Engineer: What stands out at this site is an exposed tryptophan on a loop, with arginines close by. The target is Blc, an outer membrane lipoprotein of the lipocalin family, from Luteibacter yeojuensis, and the binder is a nanobody. What are we starting from?

Analyst: These two chains, with residues numbered sequentially along each.

Target sequence: MLAPLRALGKPGTAGRRGPVPRVAGLDIDRYMGHWYVIALIPTRPERGASNAVECYAKAPDGTIETRFRYRPAQSAKVKIIKARGFVRPESGAAVWGMRFIWPFRAQYVIAWLDPDYQSVIVARDKRDHVWIMARTPTLAPQAFDLMASRVAGMGYELARLERVRQTWPEAPEATH

Starting nanobody: EVQLVESGGGLVQAGGSLRLSCVASGITSGFDAAAWYRQPPGNERDWVATIEGSNTAYADSVKGRFTVSRDNAKNTLYLQMNSLEPEDTATYYCWDLDYDIWGQGTLVTVSS

Structure prediction before any mutation:
Amino acid sequence: MLAPLRALGKPGTAGRRGPVPRVAGLDIDRYMGHWYVIALIPTRPERGASNAVECYAKAPDGTIETRFRYRPAQSAKVKIIKARGFVRPESGAAVWGMRFIWPFRAQYVIAWLDPDYQSVIVARDKRDHVWIMARTPTLAPQAFDLMASRVAGMGYELARLERVRQTWPEAPEATH
Amino acid sequence: EVQLVESGGGLVQAGGSLRLSCVASGITSGFDAAAWYRQPPGNERDWVATIEGSNTAYADSVKGRFTVSRDNAKNTLYLQMNSLEPEDTATYYCWDLDYDIWGQGTLVTVSS
């Protein structure tokens, strides 16, 4: 399952678009906790996923413990992908390296963040993937439209953006 | 602003050695995860080596001959290249994994 994530750790092509925006003044402690994925341009394991939630917690060594849980397409089983986030301090904490599997790190950029830390756009300079996330499992339609507009303004193709079904409380994990 | 500058390339005979350097600016914590890539003439960039903390990984074609290391007090990444072969001829690039940025490259030419 982690093999498709190796592509996230490959470098961008020289001469591509400039970087996506970086949020200034990020308070890393306020950023921690749960983030529901509202919409994304998915990696292969994320395609058709439901109830996708990122969870972040600071580790004692200054890294971020990350836990991404979801139900894959056509499955009631919960899958969990763990990664270690390495926050780059000179970026004001807006740029992280995400290690899913050695020796790869995937760029993670906090490109827009609501002033009250209620919604966020995580992007990549490659423009290969993007995540619209919120503290709640849904966004009002007008709020979502504004977030999608921001994603388009960063240089993404909105036709590739997929909504994530969020249904809570979650039905018990099925056995097969 | 993070910038990377490679140096140390040049012409060397087969069997020789070179040490490449990559100096970073704008990285106050030094390199955390970094890599070397190379682009042979007329080809795409190929991965050479990655370093993260004390962990290193190498492409099969260079394992045992090349060593990646760093000195974060100097904000410098190194590639020690031994037993060079004509197939090692390429422009060598330093890459920061987290910032997804490249240096300008340094040319290594290995003559027979």

Analyst: The tryptophan is the target's Trp102, and the arginines are Arg88, Arg99 and Arg105. Every structure and every outcome here is computed by a model, not measured, so whether any of these designs really binds is unknown.

Engineer: The first mutant is I27V/D100N, one mutation in CDR1 and one in CDR3. How does it do?

Analyst: Predicted binding is far weaker, so the start remains the best design so far. In the start, Ile27 only grazes the target's Arg88 and Glu90, while the side chain of Asp100 hydrogen-bonds to the backbone of the target's Gly12. The mutant has no pose the model trusts, so its contacts can't be read. Asparagine is about the size of aspartate but uncharged, and that loss may matter, though the contacts don't settle it.

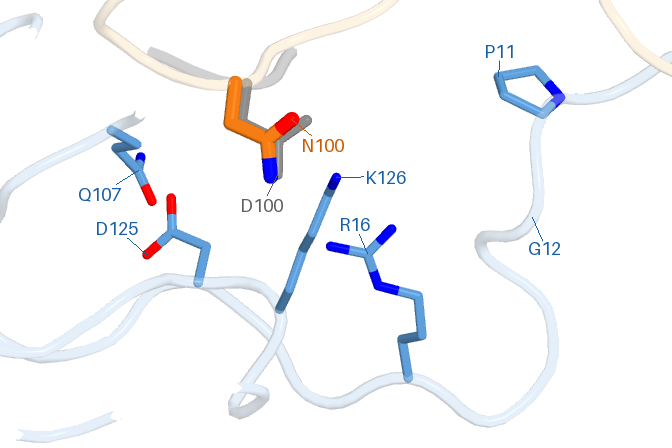
Close-up of D100N near the target's Pro11, Gly12 and Gln107, with the old side chain in gray, the new one in orange and the target's residues in blue. Each close-up shows one of several predicted models, with close polar atoms joined by dashes; the discussion ignores those that don't recur across predictions.

Engineer: Next is E52D/N55R, both in CDR2.

Analyst: This mutant is predicted to bind more tightly, and it becomes the best design so far. Glu52 forms salt bridges with the target's Arg99 and Arg105 and packs against both, as well as against Trp102. Asp52 keeps both salt bridges and the Trp102 contact. Position 55 rests on Trp102 before and after, and the longer arginine may cover more of that aromatic surface. The two mutations come together, so neither can claim the gain.

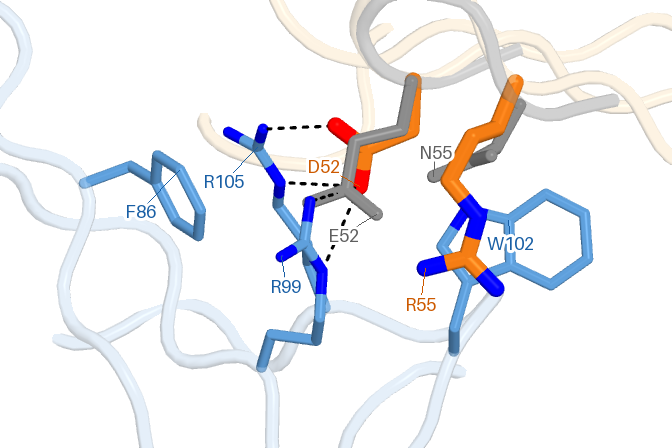
Close-up of E52D/N55R with the target's Arg99, Trp102 and Arg105.

Engineer: On that background, A33P/D98N changes CDR1 and CDR3.

Analyst: Predicted binding drops sharply, and the mutant is set aside. Before, the binder's Ala33 packs on the target's Arg105, and Asp98 forms salt bridges with Arg88 and Arg105. In the mutant the nanobody settles elsewhere on the target: Pro33 meets Ile101, and Asn98 lies against Pro45. Asparagine has no charge to offer two arginines, which may help explain the shift, but proline could contribute too.

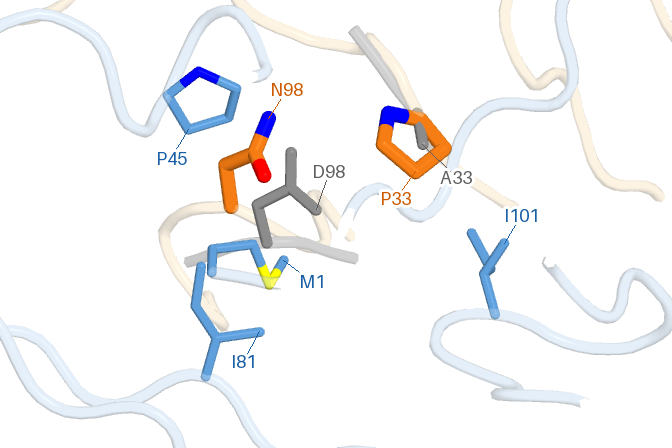
Close-up of A33P/D98N, the old binder laid onto the new pose, with the target's Pro45 and Ile101.

Engineer: What about D32N/A34L, both in CDR1?

Analyst: Predicted binding is stronger, and this mutant is the new best design so far. That is surprising, because Asp32 gives up a salt bridge with the target's Arg105, and Asn32 only brushes Arg88 and Arg105. Residue 34 has no steady target contact as alanine or as leucine. Nearby, Thr28 now packs on Pro89 and hydrogen-bonds to Glu90 through both side chain and backbone, while Ser29 and Gly30 lose their hydrogen bonds. Asp52 and Asp98 still pair with Arg105, so a third acid may be dispensable, but the contacts don't fully account for the gain.

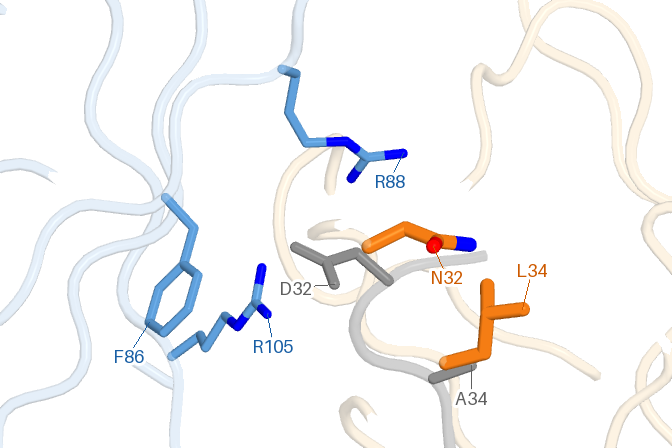
Close-up of D32N/A34L with the target's Phe86, Arg88 and Arg105.

Engineer: Then T50I/Y99P, in CDR2 and CDR3?

Analyst: It is predicted to bind far more weakly, and the best design so far stands. Thr50 has only a light touch on the target's Pro103. Tyr99 does much more: it packs on Arg88, Glu90, Ser91 and Val95, hydrogen-bonds to Glu90, and uses its backbone to hydrogen-bond to Gln107. No reliable pose comes back for the mutant. Proline has neither the aromatic ring nor the hydroxyl, a likely part of the problem.

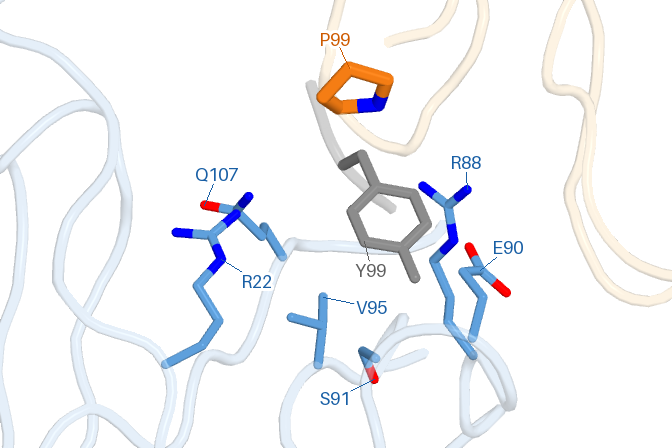
Close-up of Y99P with the target's Arg88, Glu90, Val95 and Gln107.

Engineer: N32I/D96A returns to position 32 and adds one in CDR3.

Analyst: Predicted binding is much weaker, so nothing is carried forward. Asn32 makes only slight contact with the target's arginines, whereas Asp96 holds a salt bridge with Arg88. The model can't place this mutant with confidence. Alanine removes the negative charge facing Arg88, a plausible cause, though isoleucine at 32 isn't cleared.

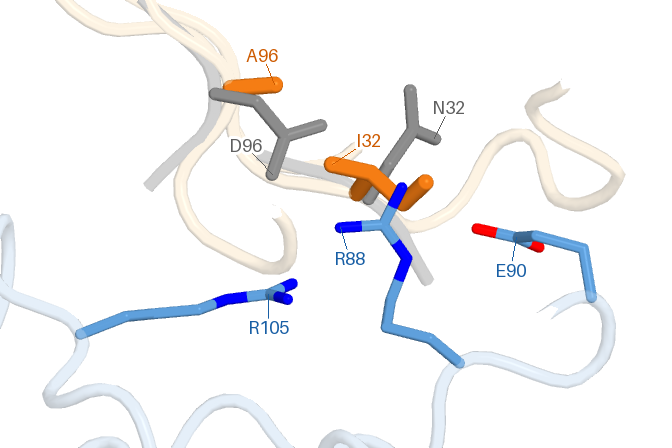
Close-up of N32I/D96A, the variant laid onto the earlier design's pose, with the target's Arg88, Glu90 and Arg105.

Engineer: And G26N/D98Y?

Analyst: Far weaker predicted binding again, and the best design so far is unchanged. Gly26, in CDR1, merely skims the target's Glu90. Asp98, in CDR3, packs on Arg88 and Gly97, forms salt bridges with Arg88 and Arg105, and makes a backbone hydrogen bond to Gln107. The mutant's pose is too uncertain to read. Tyrosine is bulkier and carries no charge to balance the arginines, which probably counts against it.

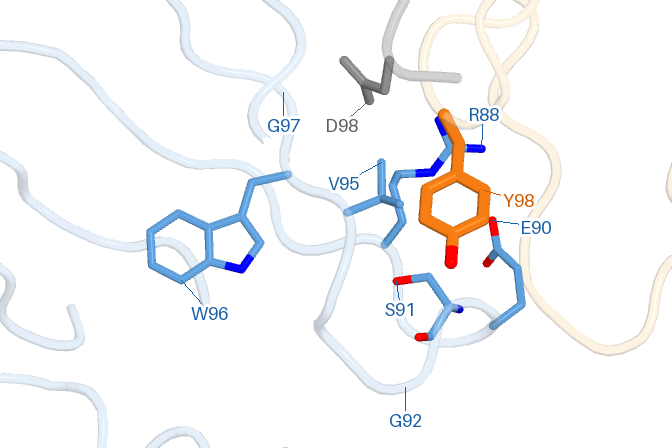
Close-up of D98Y, the variant laid onto the earlier design's pose, with the target's Arg88, Val95 and Gly97.

Engineer: R55V/D96Q revisits a residue that was carried forward. What happens?

Analyst: The mutant is predicted to bind far more weakly, and Arg55 and Asp96 both stay. Arg55 packs on the target's Trp102, despite sitting near the like-charged Arg99, and Asp96 pairs with Arg88. Once more there is no dependable pose. Glutamine is polar but uncharged, so it can't replace that salt bridge; valine is also shorter than arginine. Either change could be responsible.

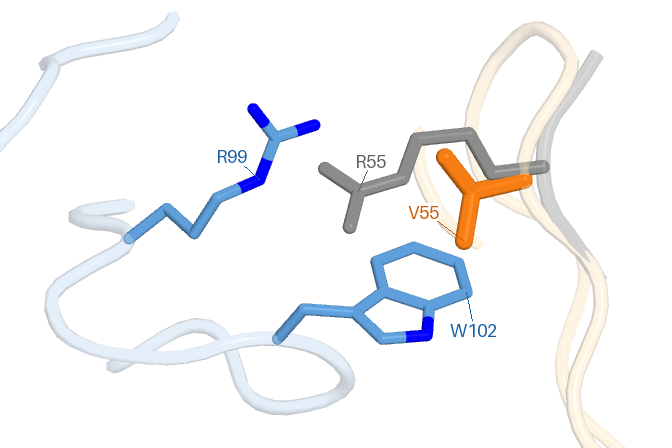
Close-up of R55V, the variant laid onto the earlier design's pose, with the target's Arg99 and Trp102.

Engineer: Next, T28Y/D52M, in CDR1 and CDR2.

Analyst: Predicted binding falls a long way, and the mutant is dropped. Thr28 loses its contacts with the target's Pro89 and Glu90, and Tyr28 finds no steady partner. Asp52 gives up its salt bridges with Arg99 and Arg105; Met52 packs instead on the target's Ala57, Glu65 and Arg67, because the whole pose has moved. An uncharged methionine is a poor match for paired arginines, which may be why the original placement is lost.

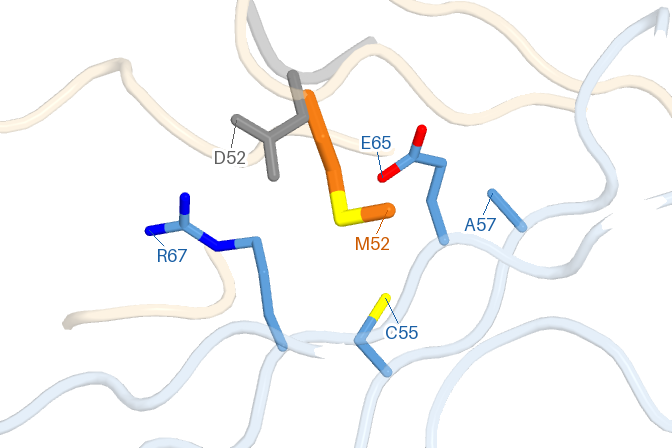
Close-up of D52M, the old binder laid onto the new pose, with the target's Ala57, Glu65 and Arg67.

Engineer: F31Y/D52N looks milder on paper. Does it behave that way?

Analyst: No, predicted binding is again far weaker, and the best design so far keeps its place. Phe31, in CDR1, packs on the target's Gly62, Thr63 and Phe86, with a backbone hydrogen bond to Arg105. The mutant yields no trustworthy pose. Asparagine nearly matches aspartate in size but lacks its charge, so charge may be what counts at 52. The hydroxyl that tyrosine adds among Phe31's contacts may also hurt.

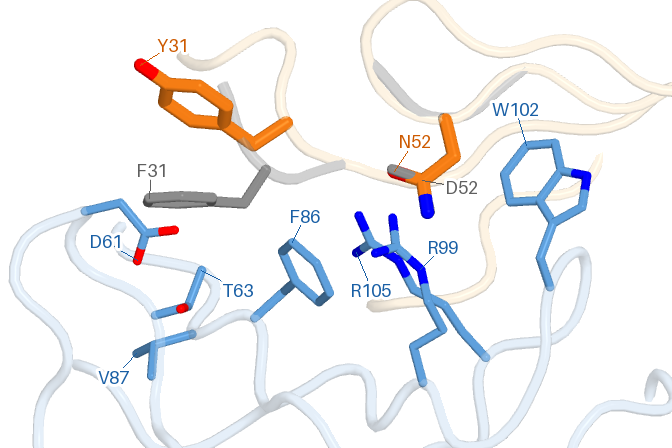
Close-up of F31Y/D52N, the variant laid onto the earlier design's pose, with the target's Thr63, Phe86, Arg99 and Arg105.

Engineer: A57S/D100F pairs CDR2 with CDR3.

Analyst: It is predicted to bind much more weakly, so it isn't kept. The binder's Ala57 packs on the target's Trp102 and Pro103, and Asp100 packs on Pro11 while hydrogen-bonding to the backbone of Gly12. The model settles on no convincing arrangement. Phenylalanine's side chain can't make that hydrogen bond, a reasonable suspect, but the serine is untested alone.

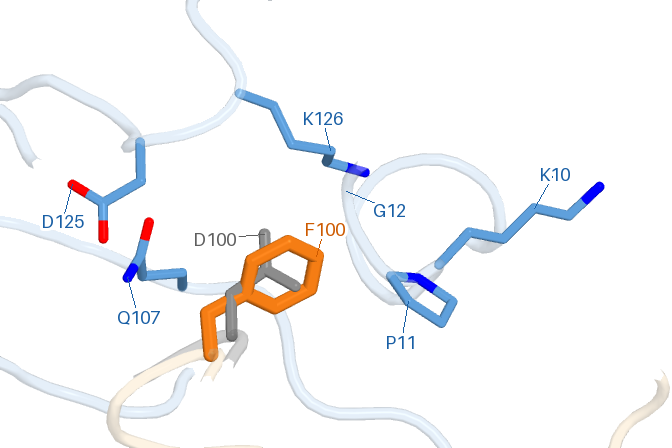
Close-up of D100F, the variant laid onto the earlier design's pose, with the target's Pro11, Gly12 and Gln107.

Engineer: T56V/Y99K?

Analyst: Predicted binding is far weaker, and Tyr99 remains. Thr56, in CDR2, hardly meets the target's Trp102, so the larger stake lies with Tyr99 and its contacts around Arg88, Glu90, Ser91 and Val95. The mutant's pose is unreliable. Lysine lacks the aromatic ring and brings a positive charge close to Arg88, which probably disfavors it.

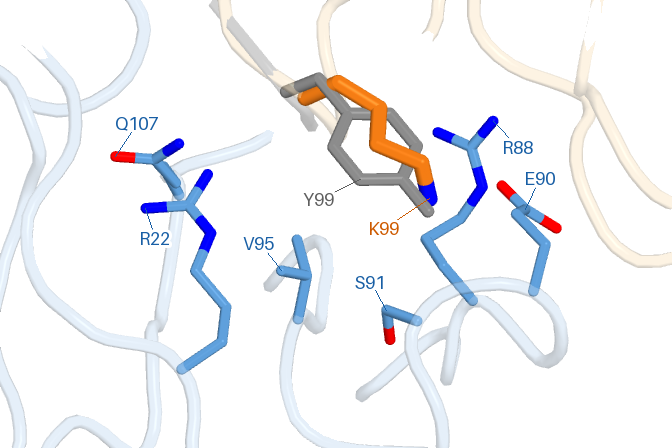
Close-up of Y99K, the variant laid onto the earlier design's pose, with the target's Arg88, Glu90 and Val95.

Engineer: Now W95H/D96E, neighbors in CDR3.

Analyst: This one also comes out far weaker in predicted binding, and it goes no further. Trp95 packs on the target's Lys10 and Pro11; His95 just reaches Gly9. Glu96 keeps the negative charge of Asp96 yet loses the salt bridge with Arg88, so charge alone doesn't seem to be enough there. Asp100 also loses its hydrogen bond to Gly12. New contacts from the binder's Arg45 and Trp47 to Pro11 and Pro103 don't compensate.

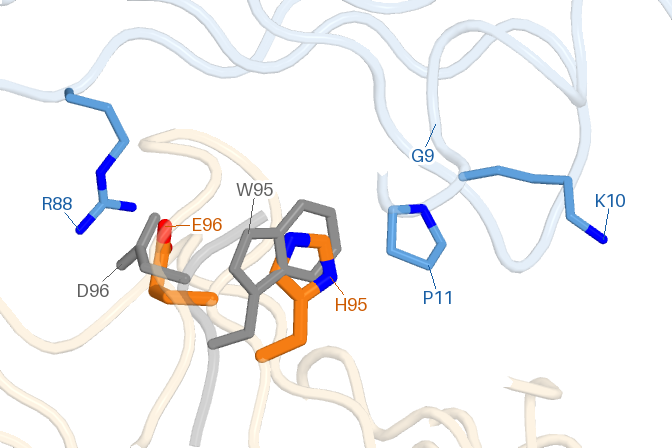
Close-up of W95H/D96E with the target's Gly9, Lys10, Pro11 and Arg88.

Engineer: D96E/D98W keeps that glutamate but changes its partner.

Analyst: Predicted binding is much weaker here too, and both aspartates stay. Asp96 pairs with the target's Arg88, and Asp98 with Arg88 and Arg105. With no confident pose, the new contacts are unknown. Tryptophan is large and uncharged, a likely poor substitute for an acid between two arginines, while the share due to glutamate is unclear.

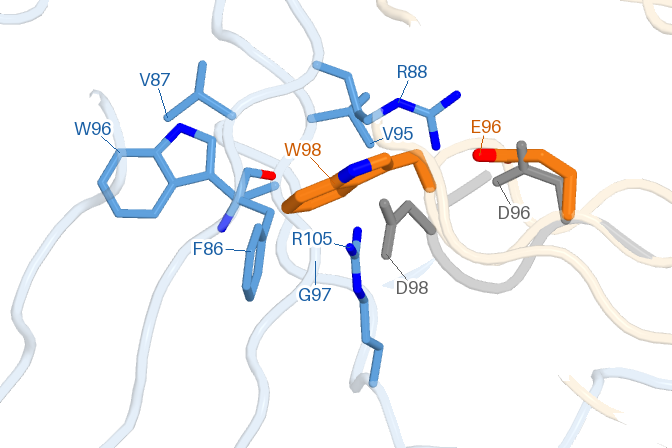
Close-up of D96E/D98W, the variant laid onto the earlier design's pose, with the target's Arg88, Gly97 and Arg105.

Engineer: I27D/L97E adds two acids to a site rich in arginine. Does that help?

Analyst: It doesn't: predicted binding is far weaker, and the best design so far holds. Glu97 still packs on the target's Arg105, as Leu97 does, and its side chain gains a hydrogen bond to that residue's backbone. Asp27, however, packs on Glu90, placing like charges together, and Thr28 loses its contacts with Pro89 and Glu90. That repulsion may contribute.

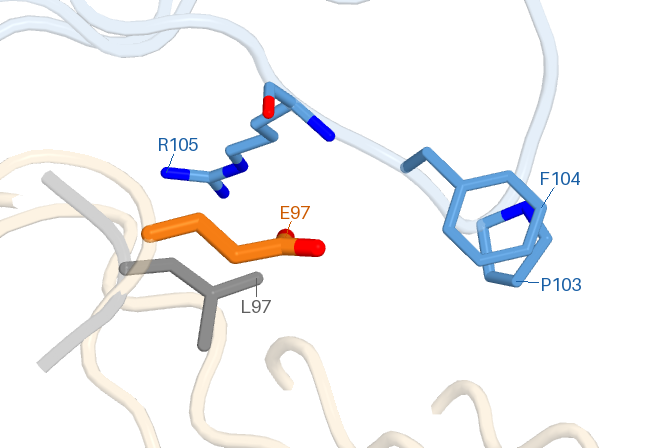
Close-up of L97E with the target's Pro103, Phe104 and Arg105.

Engineer: And A33V/Y99I?

Analyst: The mutant is predicted to bind far more weakly, so it is left behind. Val33 packs on the target's Arg105 just as Ala33 does. Ile99 keeps its contact with Arg88 and the backbone hydrogen bond to Gln107, but loses Glu90, Ser91 and Val95. Isoleucine has no ring or hydroxyl, which fits that loss. Asp52 also drops its salt bridge with Arg99.

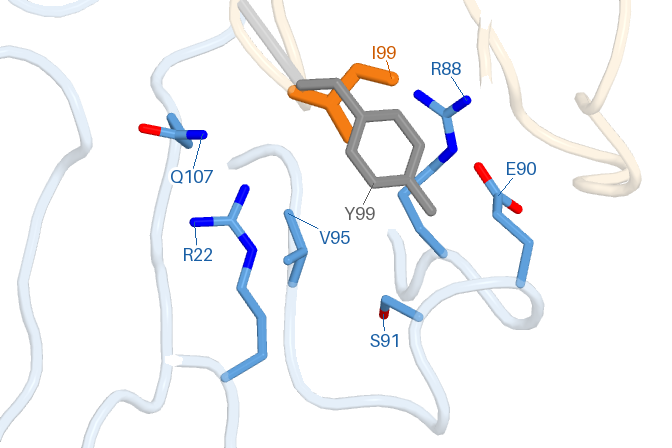
Close-up of Y99I with the target's Arg88, Glu90, Ser91, Val95 and Gln107.

Engineer: F31L/D100Q tests two positions seen before.

Analyst: Predicted binding is far weaker, and neither mutation is adopted. Leu31 keeps the backbone hydrogen bond to the target's Arg105 but trades Gly62, Thr63 and Phe86 for Pro89. Gln100 leaves Pro11 and Gly12 and packs on Gln107. Leucine is greasy but not aromatic, so it may fill the space near Phe86 less well; the uncharged glutamine may matter as much.

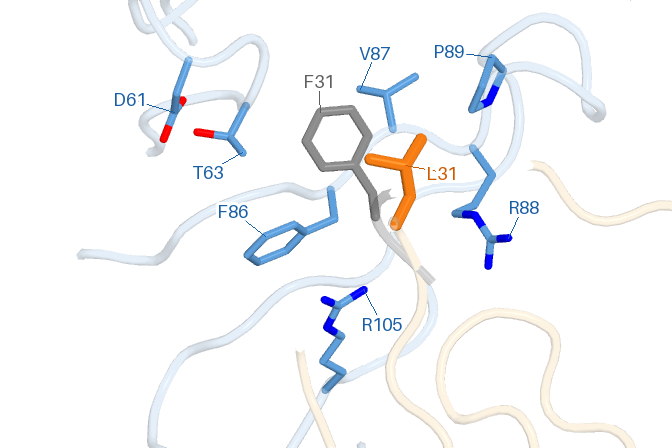
Close-up of F31L with the target's Thr63, Phe86, Pro89 and Arg105.

Engineer: N32D/A33G puts the aspartate back at 32. How does it fare?

Analyst: Predicted binding is weaker, though the drop is smaller than a collapse, and the best design so far stays. Asp32 does regain its salt bridge with the target's Arg105. Meanwhile Gly33 scarcely touches Arg105, and Phe31 loses Thr63 and Phe86. Glycine has no side chain to pack, which may outweigh the regained charge pair, but the two effects aren't separated.

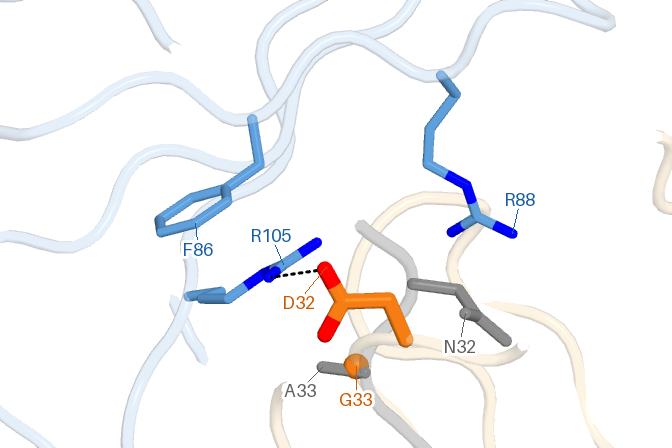
Close-up of N32D/A33G with the target's Phe86, Arg88 and Arg105.

Engineer: So which design finishes on top?

Analyst: The one carrying E52D/N55R and D32N/A34L. Its predicted binding is far stronger than the start's, and its computed pose is confident.

Final nanobody: EVQLVESGGGLVQAGGSLRLSCVASGITSGFNALAWYRQPPGNERDWVATIDGSRTAYADSVKGRFTVSRDNAKNTLYLQMNSLEPEDTATYYCWDLDYDIWGQGTLVTVSS

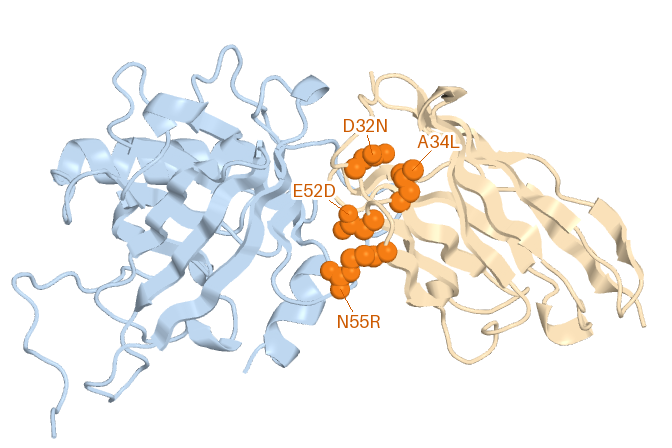
The whole final complex, with the target in pale blue, the binder in pale orange, and the side chains that differ from the start as orange spheres.

Engineer: What does this target want from a binder?

Analyst: The predictions favor acids set against its arginines. Aspartate at 52 serves Arg99 and Arg105, at 96 Arg88, and at 98 both Arg88 and Arg105. Uncharged replacements at all three appear only in much weaker mutants, as does glutamate at 96. More acid isn't automatically better: the favored residue at 32 is asparagine, and the mutant with acids at 27 and 97 does badly.

Engineer: And away from the arginines?

Analyst: Aromatic side chains look valuable: Phe31 against Gly62, Thr63 and Phe86, Trp95 on Lys10 and Pro11, and Tyr99, which also needs its hydroxyl for Glu90. Asp100 suits the Pro11 and Gly12 loop, and no substitute tried there holds up. Around Trp102, the predictions favor Arg55 beside a small Ala57. In CDR1, Thr28 fits Pro89 and Glu90, and small Ala33 suits Arg105.

Engineer: How firm is that?

Analyst: Every mutant here changes two residues, so blame is shared, most of all at 28, 33, 55, 57 and 95, where few replacements are tried. The safest reading is to keep the aspartates at 52, 96 and 98 and the aromatics at 31 and 99, avoid uncharged or positive side chains facing the arginines, Arg55 excepted, and test single mutations before trusting any one cause.